# Mutating a nanobody against a Lactobacillales phosphoesterase

The target is a phosphoesterase from Lactobacillales, the lactic acid bacteria. The nanobody's site covers a helical stretch and the loops beside it.

Target sequence: MFVVMSDSHYDRDVVQSIKSKYLNEATAIFHCGDSELPSSDEIWQGITVVAGNCDYDSGYHDFLTQEVEGKKVLITHGHLFYVGLGLDRYSYFAEEKNADIALFGHIHQPVAQKINNILYVNPGSVAQPRGKYDIKMYAIIEIEGEEFKVSYRNLQHEPIPELQFRL

Starting nanobody: QLQLVESGGGLVQPGGSLRLSCEASGFTDGLDYMGWYRQAPGKQRELVAYIVGERLNIYADSVKGRFTISRDNAKNTVYLQMNSLRPEDTAIYYCAKLEETSSGDDLQYWGKGTPVTVSS

The predicted pose of the binder on its target:
């Protein structure tokens, strides 16, 4: 299973809590950026992390790809593709990268949808939720045969019942 | 004050070429995050090509290998070179620029569009 968090905005303790919960269970842990922590922080050991628009540390990459459980995972914050105005720019990039899963942040809102056989997931924000769900959250992605199960959890690590998807 | 002005559209035969220009005026942040969209009659506006930062361009699959986006920073102009044109490329072509305000809102500026007709 993949654990995906984003937009933690200086809250190192929340990143540590999620890391500690899942480090020995997850096949990958992702942070989609805007952590506002140094790229050299030990917390990133065992976490794939990218720069958001609030991360000025040149030690971060703007995007990364990683192969996990036979799937190619693309991760970026999304600000370079203006994902707040839609996914058309990011989706063309994800197709060019031959991604199976495309992770992003920036808008602080949960998104789980499949476009042209690529799964797009935004885990929301662990610090500053926006939009309909005023809940600090992160996402879990599970591969079940040819389907993806995407679920969201609050900071008490409890499922959010209305945010469960099979795609 | 802030303007995007497209030019270079017209009538062209299948297999022909056109070069569209978009002059950006009033913007102080360069030509990053600019792109071309098109809208055919009865269809939704779709992304054609987009500049991501200094080095990365992305294209719709339908135009890859035929269209090239480029820029001339000295002229504040973004170009779309369209080769091997097909009737399916007939549309109004719009230039767009994406910006982030100081309050963190994303804005998208549009030009007025330049029509392209590909017809024998």
């Amino acid at each position: 299973m993949f654990v995906v968090m984003s937009d933690s905005h200086y809250d190192r303790d929340v990143v540590q809590s999620i890391k500690s919960k899942y480090l020995n269970e997850a096949t990958a842990i992702f942070h989609c950026g805007d952590s506002e922590l140094p790229s050299s922080d030990e917390i990133w050991q065992g976490i794939t992390v990218v720069a958001g628009n609030c991360d000025y540390d040149s030690g971060y990459h703007d995007f990364l790809t990683q192969e996990v459980e036979g799937k190619k995972v693309l991760i970026t914050h999304g600000h370079l593709f203006y994902v707040g105005l839609g996914l058309d720019r990011y989706s063309y990039f994800a197709e060019e990268k031959n991604a199976d899963i495309a992770l992003f942040g920036h808008i602080h809102q949960p998104v789980a949808q499949k476009i042209n056989n690529i799964l797009y997931v935004n885990p929301g924000s662990v610090a500053q939720p926006r939009g309909k769900y005023d809940i600090k959250m992160y996402a879990i992605i599970e591969i079940e045969g040819e389907e993806f199960k995407v679920s969201y959890r609050n900071l008490q690590h409890e499922p959010i019942p209305e945010l469960q998807f099979r795609l | 004050q802030l303007q995007l002005v497209e030019s270079g559209g017209g009538l062209v035969q299948p297999g022909g070429s056109l070069r569209l220009s978009c002059e950006a005026s009033g913007f102080t942040d360069g030509l990053d995050y600019m792109g071309w969209y098109r809208q055919a009659p009865g269809k939704q506006r779709e992304l054609v090509a987009y500049i991501v930062g200094e080095r990365l361009n992305i294209y719709a699959d339908s135009v890859k290998g035929r269209f090239t986006i480029s820029r001339d920073n000295a002229k504040n102009t973004v170009y779309l070179q369209m080769n091997s044109l097909r009737p399916e490329d007939t549309a109004i072509y719009y230039c767009a620029k994406l910006e982030e305000t100081s309050s963190g809102d994303d804005l998208q500026y549009w030009g007025k569009g330049t029509p392209v007709t590909v017809s024998s």

Residues are numbered sequentially along each chain, not by an antibody scheme. The target's loops present Leu80, Phe81 and Tyr82, along with Asn53, Asp62 and His106. Its helical part includes Gly84, Leu85, Asp88, Arg89, Tyr92, Phe93, Glu95 and Glu96.

Each mutant is made from and compared with the template, meaning the best design so far. All structures and outcomes here are computed predictions about the interface, not measurements.

## I58L

The nanobody's Ile58, in CDR2, rests against the target's Arg89 and Phe93. One would expect the I58L mutant to bind more tightly than the starting design, and it becomes the template. Leu58 keeps Phe93 and trades Arg89 for the target's Phe81, so its shifted branch may fit better between the two rings.

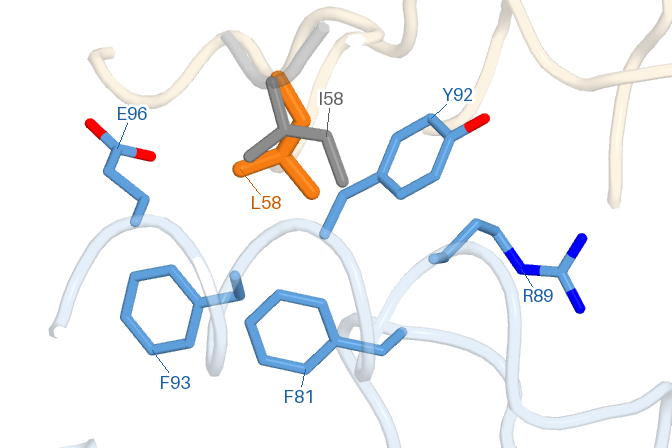
I58L, with the old side chain gray, the new one orange, and target residues including Phe81, Arg89 and Phe93 blue. Here and below, any dashes link polar atoms that lie close in one sampled model; the discussion ignores those that don't recur across predictions.

## E100I + D106Q

In CDR3, Glu100 grazes the target's Tyr82, while Asp106 lies against Tyr82 and Leu85. This mutant's engagement with the target is predicted to fade sharply. It has no reliable bound position, and the two mutations' effects cannot be separated.

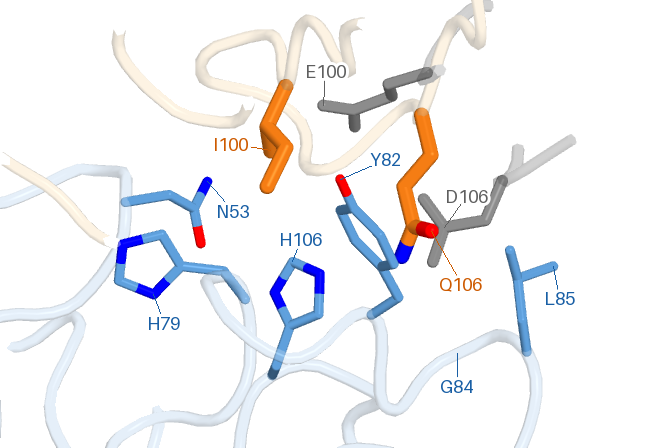
E100I + D106Q near the target's Asn53, Tyr82, Leu85 and His106.

## L107V

Leu107 in CDR3 only brushes the target's Leu85. By prediction, L107V may render the nanobody far less potent at binding than the template. No trustworthy complex emerges. So light a contact does not explain the loss, though leucine might support the loop's shape.

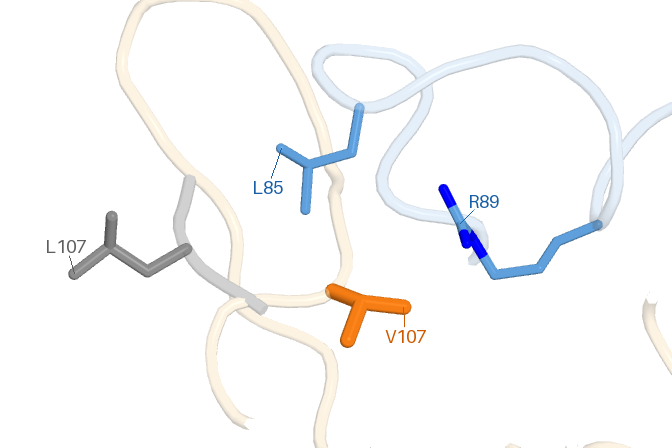
L107V laid onto the template's pose, beside the target's Leu85 and Arg89.

## V52W

Val52 in CDR2 sits against the target's Leu80 and Phe81. V52W greatly weakens predicted binding. The mutant cannot be placed with confidence, perhaps because tryptophan is too bulky for the space valine fills.

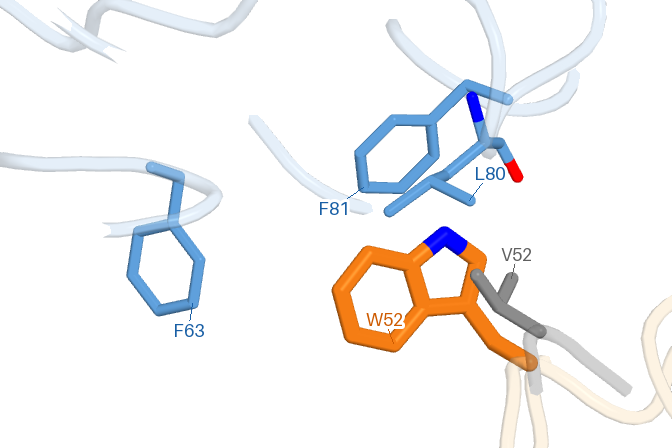
V52W with the target's Phe63, Leu80 and Phe81.

## Y50K

Tyr50 in CDR2 leans on the target's Arg89 and hydrogen-bonds to the backbone of its Leu80. Swapped into the template, Y50K is predicted to impair binding severely. The bound arrangement is uncertain, but losing the ring and placing a positive charge near Arg89 could both hurt.

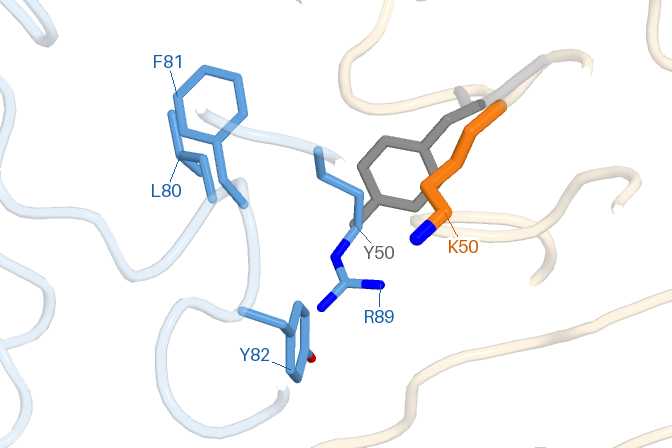
Y50K laid onto the template's pose, near the target's Leu80 and Arg89.

## Y50A

This mutation trims the same tyrosine, the partner of the target's Leu80 and Arg89, to a methyl group. One would expect Y50A to bind much more weakly than the template. Ala50 hardly reaches Arg89, and the nanobody's Tyr37 loses its hydrogen bond to that arginine, although Leu58 gains contact with it. Since alanine adds no charge, losing tyrosine seems costly in itself.

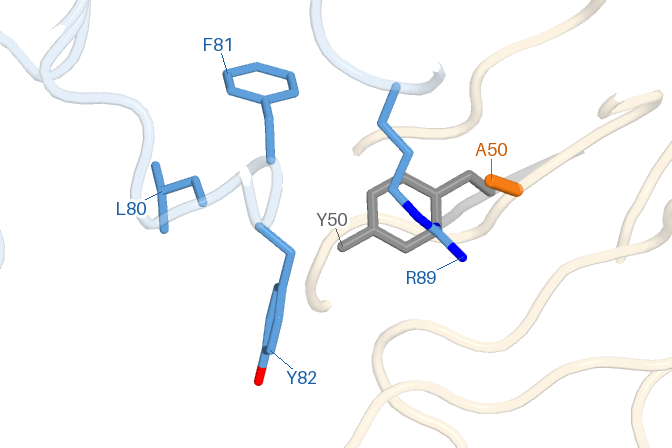
Y50A with the target's Leu80, Phe81, Tyr82 and Arg89.

## D106V

The nanobody's Asp106, which touches the target's Tyr82 and Leu85, now changes alone. The D106V mutant's modelled engagement falls steeply. No dependable complex is found. Despite its hydrophobic neighbors, this position may need a polar side chain.

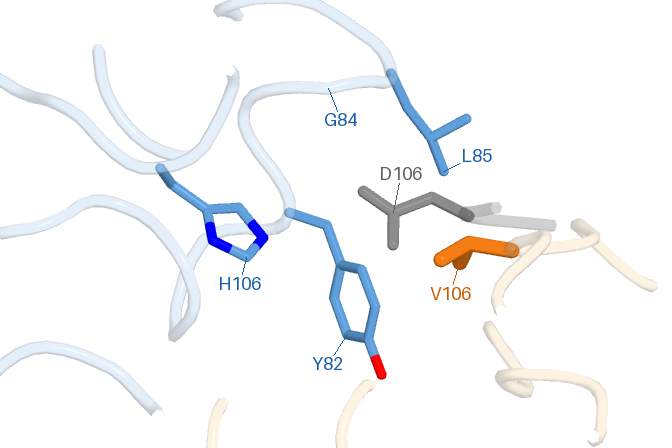
D106V among the target's Tyr82, Gly84, Leu85 and His106.

## Y59W

Tyr59 in CDR2 makes glancing contact with the target's Tyr92. Y59W may render the nanobody less potent at binding, according to the prediction. Trp59 touches Tyr92 just as lightly, and neighboring Leu58 picks up the target's Arg89. These contacts do not explain the decline.

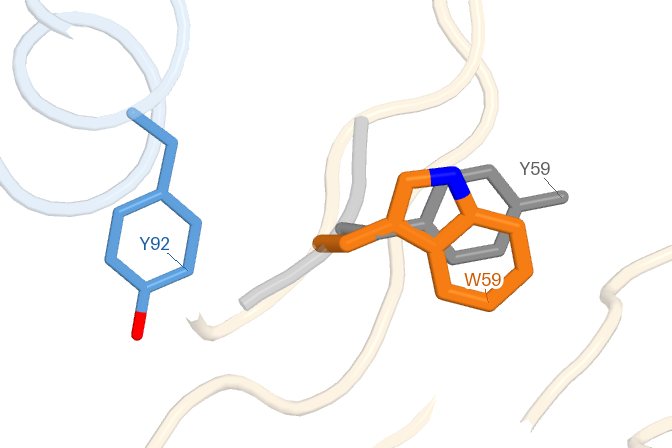
Y59W beside the target's Tyr92.

## R55I

Arg55 in CDR2 has no consistent contact with the target. R55I improves predicted binding and joins I58L in the template. Ile55 skims the target's Asp62 and Leu80. A little more hydrophobic cover or the removal of a flexible charge may help, but such faint contacts leave the cause open.

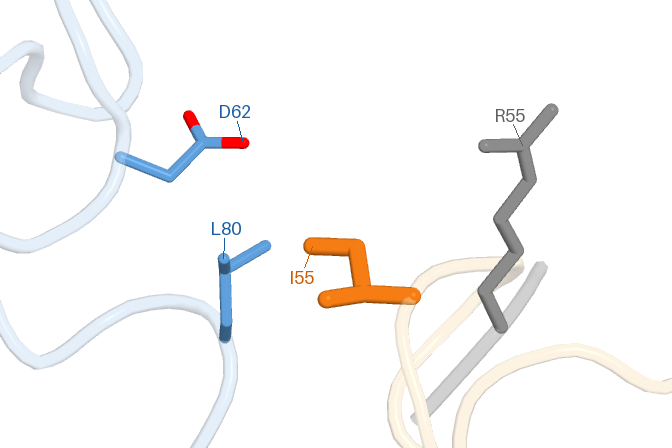
R55I near the target's Asp62 and Leu80.

## G104W

Gly104 in CDR3 just reaches the target's His106. Introduced into the template, G104W badly impairs modelled binding. Trp104 merely brushes the target's Ile107, and hydrogen bonds present in the current template disappear: from the nanobody's Glu100 to the target's Asn53, and from its Asp106 to the target's His106 and Gly84 backbone. The large ring probably displaces the loop.

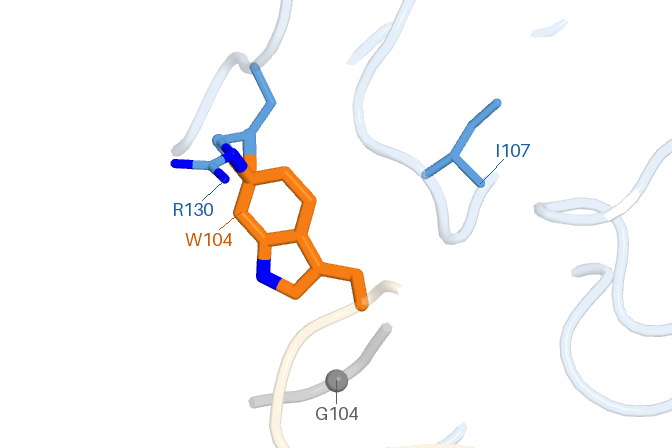
G104W with the target's Ile107 and Arg130.

## V52Y + L98R

The nanobody's Val52 meets the target's Leu80 and Phe81, and Leu98 in CDR3 meets the target's Tyr82 and Arg89. One would expect this mutant to bind far more weakly than the template. Its placement is unreliable. Crowding at position 52 and repulsion between Arg98 and Arg89 are both plausible, but neither is tested alone.

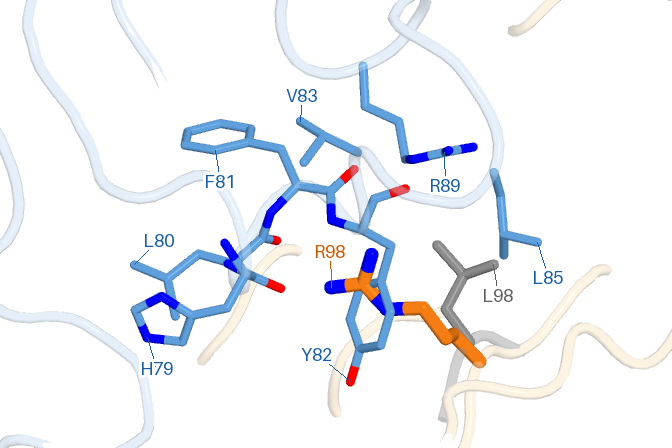
L98R laid onto the template's pose, near the target's Tyr82, Leu85 and Arg89.

## Y33F + D105G

Tyr33 in CDR1 rests on the target's Leu80 and Tyr82, while Asp105 in CDR3 has no lasting target contact. The mutant's computed engagement drops heavily, with no convincing bound structure. The missing hydroxyl, a more flexible CDR3 or both could be responsible.

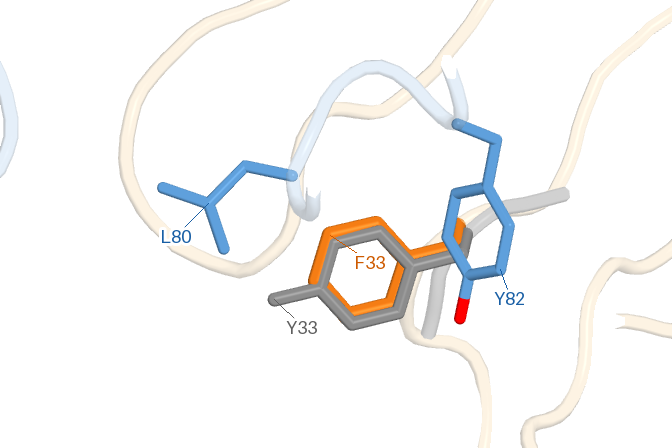
Y33F beside the target's Leu80 and Tyr82.

## E100L

The nanobody's Glu100 hydrogen-bonds to the target's Asn53. E100L is predicted to leave the nanobody about equally potent at binding, so the template stays as it is. Leu100 settles against Asn53, and that packing seems to offset the lost bond.

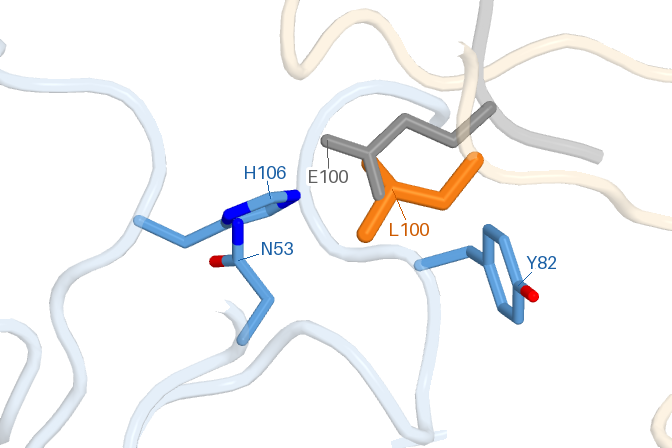
E100L with the target's Asn53, Tyr82 and His106.

## L98D + E100L

Here E100L, which removes the hydrogen bond to the target's Asn53, accompanies a change at Leu98, which lies against the target's Tyr82 and Arg89. L98D + E100L improves predicted binding, and both mutations enter the template.

Asp98 forms a salt bridge with the target's Arg89 and touches its Tyr82 and Leu85, while Leu100 contacts Asn53 and Tyr82. The nanobody's Leu58 gains contact with Arg89, and its Tyr50 loses the hydrogen bond to the target's Leu80. Because E100L alone is about neutral, the gain probably comes from Asp98's charge pairing, possibly with help from Leu100.

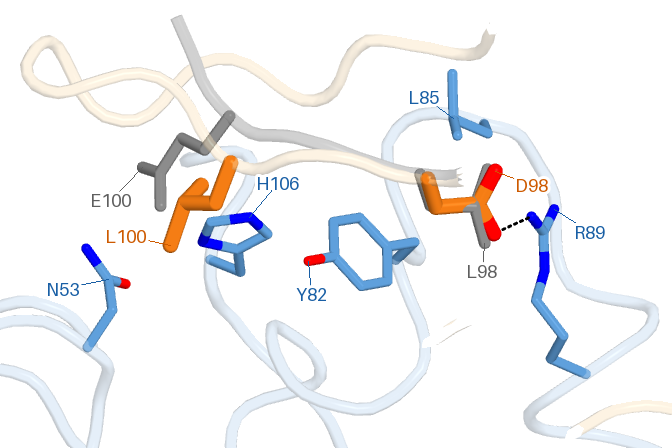
L98D + E100L among the target's Asn53, Tyr82, Leu85 and Arg89.

## D106M

The template's Asp106 nestles against the target's Tyr82, Gly84 and Leu85, hydrogen-bonding to the Gly84 backbone and the target's His106. Swapping in methionine is expected to impair binding. Met106 touches all these residues but makes neither hydrogen bond. The nanobody's Leu100 also trades contact with the target's Asn53 for a backbone hydrogen bond to Tyr82. Packing apparently cannot replace aspartate's polar interactions.

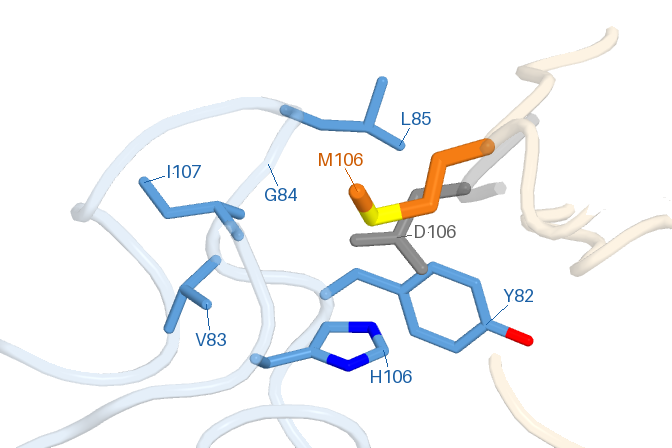
D106M with the target's Tyr82, Gly84, Leu85 and His106.

## E99Y

Glu99 in CDR3 lightly touches the target's Tyr82. One would expect E99Y to bind about as tightly as the template, and it is not carried forward. Tyr99 makes the same marginal contact, suggesting that this side chain contributes little.

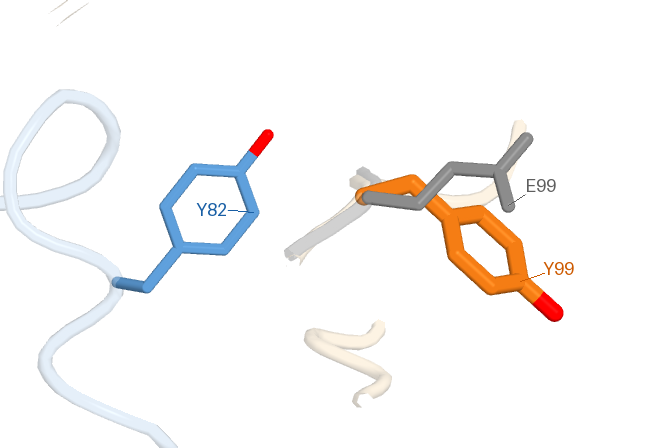
E99Y beside the target's Tyr82.

## Y33R + Y50Q

The nanobody's Tyr33 lies on the target's Leu80 and Tyr82, and its Tyr50 on the target's Arg89. This mutant's engagement is predicted to fade drastically. No clear binding geometry emerges. Removing both rings probably strips away useful packing, though each mutation's share is unknown.

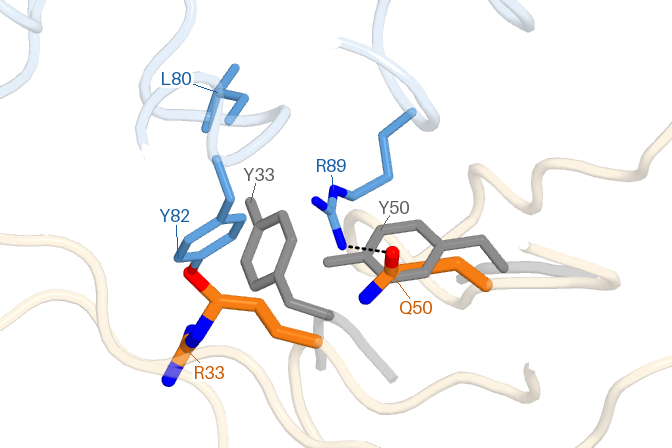
Y33R + Y50Q near the target's Leu80, Tyr82 and Arg89.

## Y50W + Y59V

In CDR2, Tyr50 presses on the target's Arg89, and Tyr59 grazes the target's Tyr92. By prediction, Y50W + Y59V may render the nanobody far less potent at binding than the template.

Trp50 keeps Arg89, but Val59 loses steady target contact. The nanobody's Leu47 gives up its contact with the target's Asp88 and its backbone hydrogen bond to Tyr92, and Leu58 leaves the target's Phe81. A new hydrogen bond from the nanobody's Tyr37 to Asp88 and closer packing of Ile55 on the target's Leu80 do not compensate. The interface seems to shift, and either mutation could be the cause.

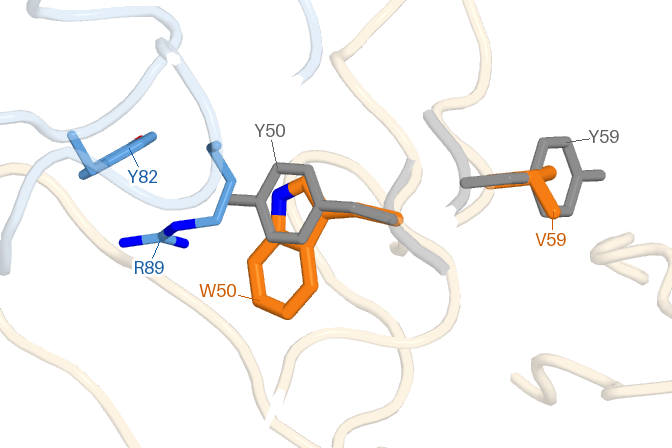
Y50W + Y59V with the target's Tyr82 and Arg89.

## I58L + R55I + L98D + E100L

The best design overall carries these four mutations. It has a confidently modelled interface and is predicted to bind far better than the starting nanobody.

Final sequence: QLQLVESGGGLVQPGGSLRLSCEASGFTDGLDYMGWYRQAPGKQRELVAYIVGEILNLYADSVKGRFTISRDNAKNTVYLQMNSLRPEDTAIYYCAKDELTSSGDDLQYWGKGTPVTVSS

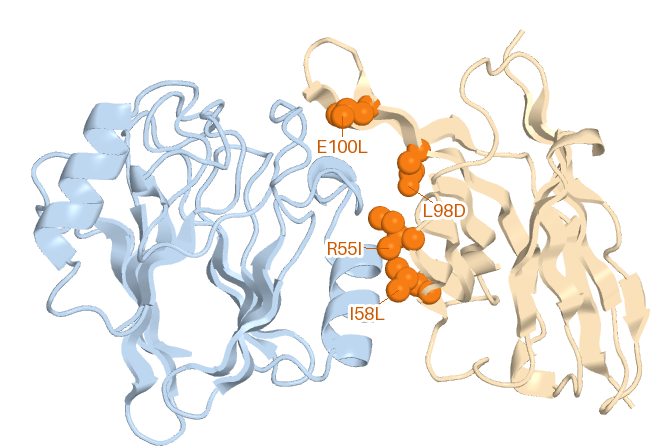
The whole final complex, with the target pale blue, the nanobody pale orange and the side chains that differ from the start as orange spheres.

## What this target wants from a binder

The predictions favor two aspartates in CDR3. Asp98 pairs with the target's Arg89, while Asp106 hydrogen-bonds to the target's His106 and Gly84 backbone. Valine and methionine both fare worse at position 106. The nanobody's positions 99 and 100 are more forgiving, accepting tyrosine and leucine, respectively, in place of glutamate.

In CDR2, they favor modestly sized aliphatic side chains: Val52 on the target's Phe81, Leu56 on its Phe93, Leu58 spanning both, and Ile55 at the edge. The nanobody's Tyr50 is best kept against Arg89, apparently more for its packing than its hydrogen bond. Tyr33 in CDR1 covers the target's Leu80 and Tyr82, though it is never mutated alone. From the framework, Leu47 holds the target's Asp88, Arg89 and Tyr92, and Lys64 forms a salt bridge with the target's Glu96.

The predictions disfavor tryptophan at nanobody positions 52, 59 and 104, every tested design that replaces Tyr50, and valine in place of Leu107. Light contact does not make a residue safe to change: Gly104 and Leu107 scarcely meet the target, yet the mutation tried at each carries a large predicted cost.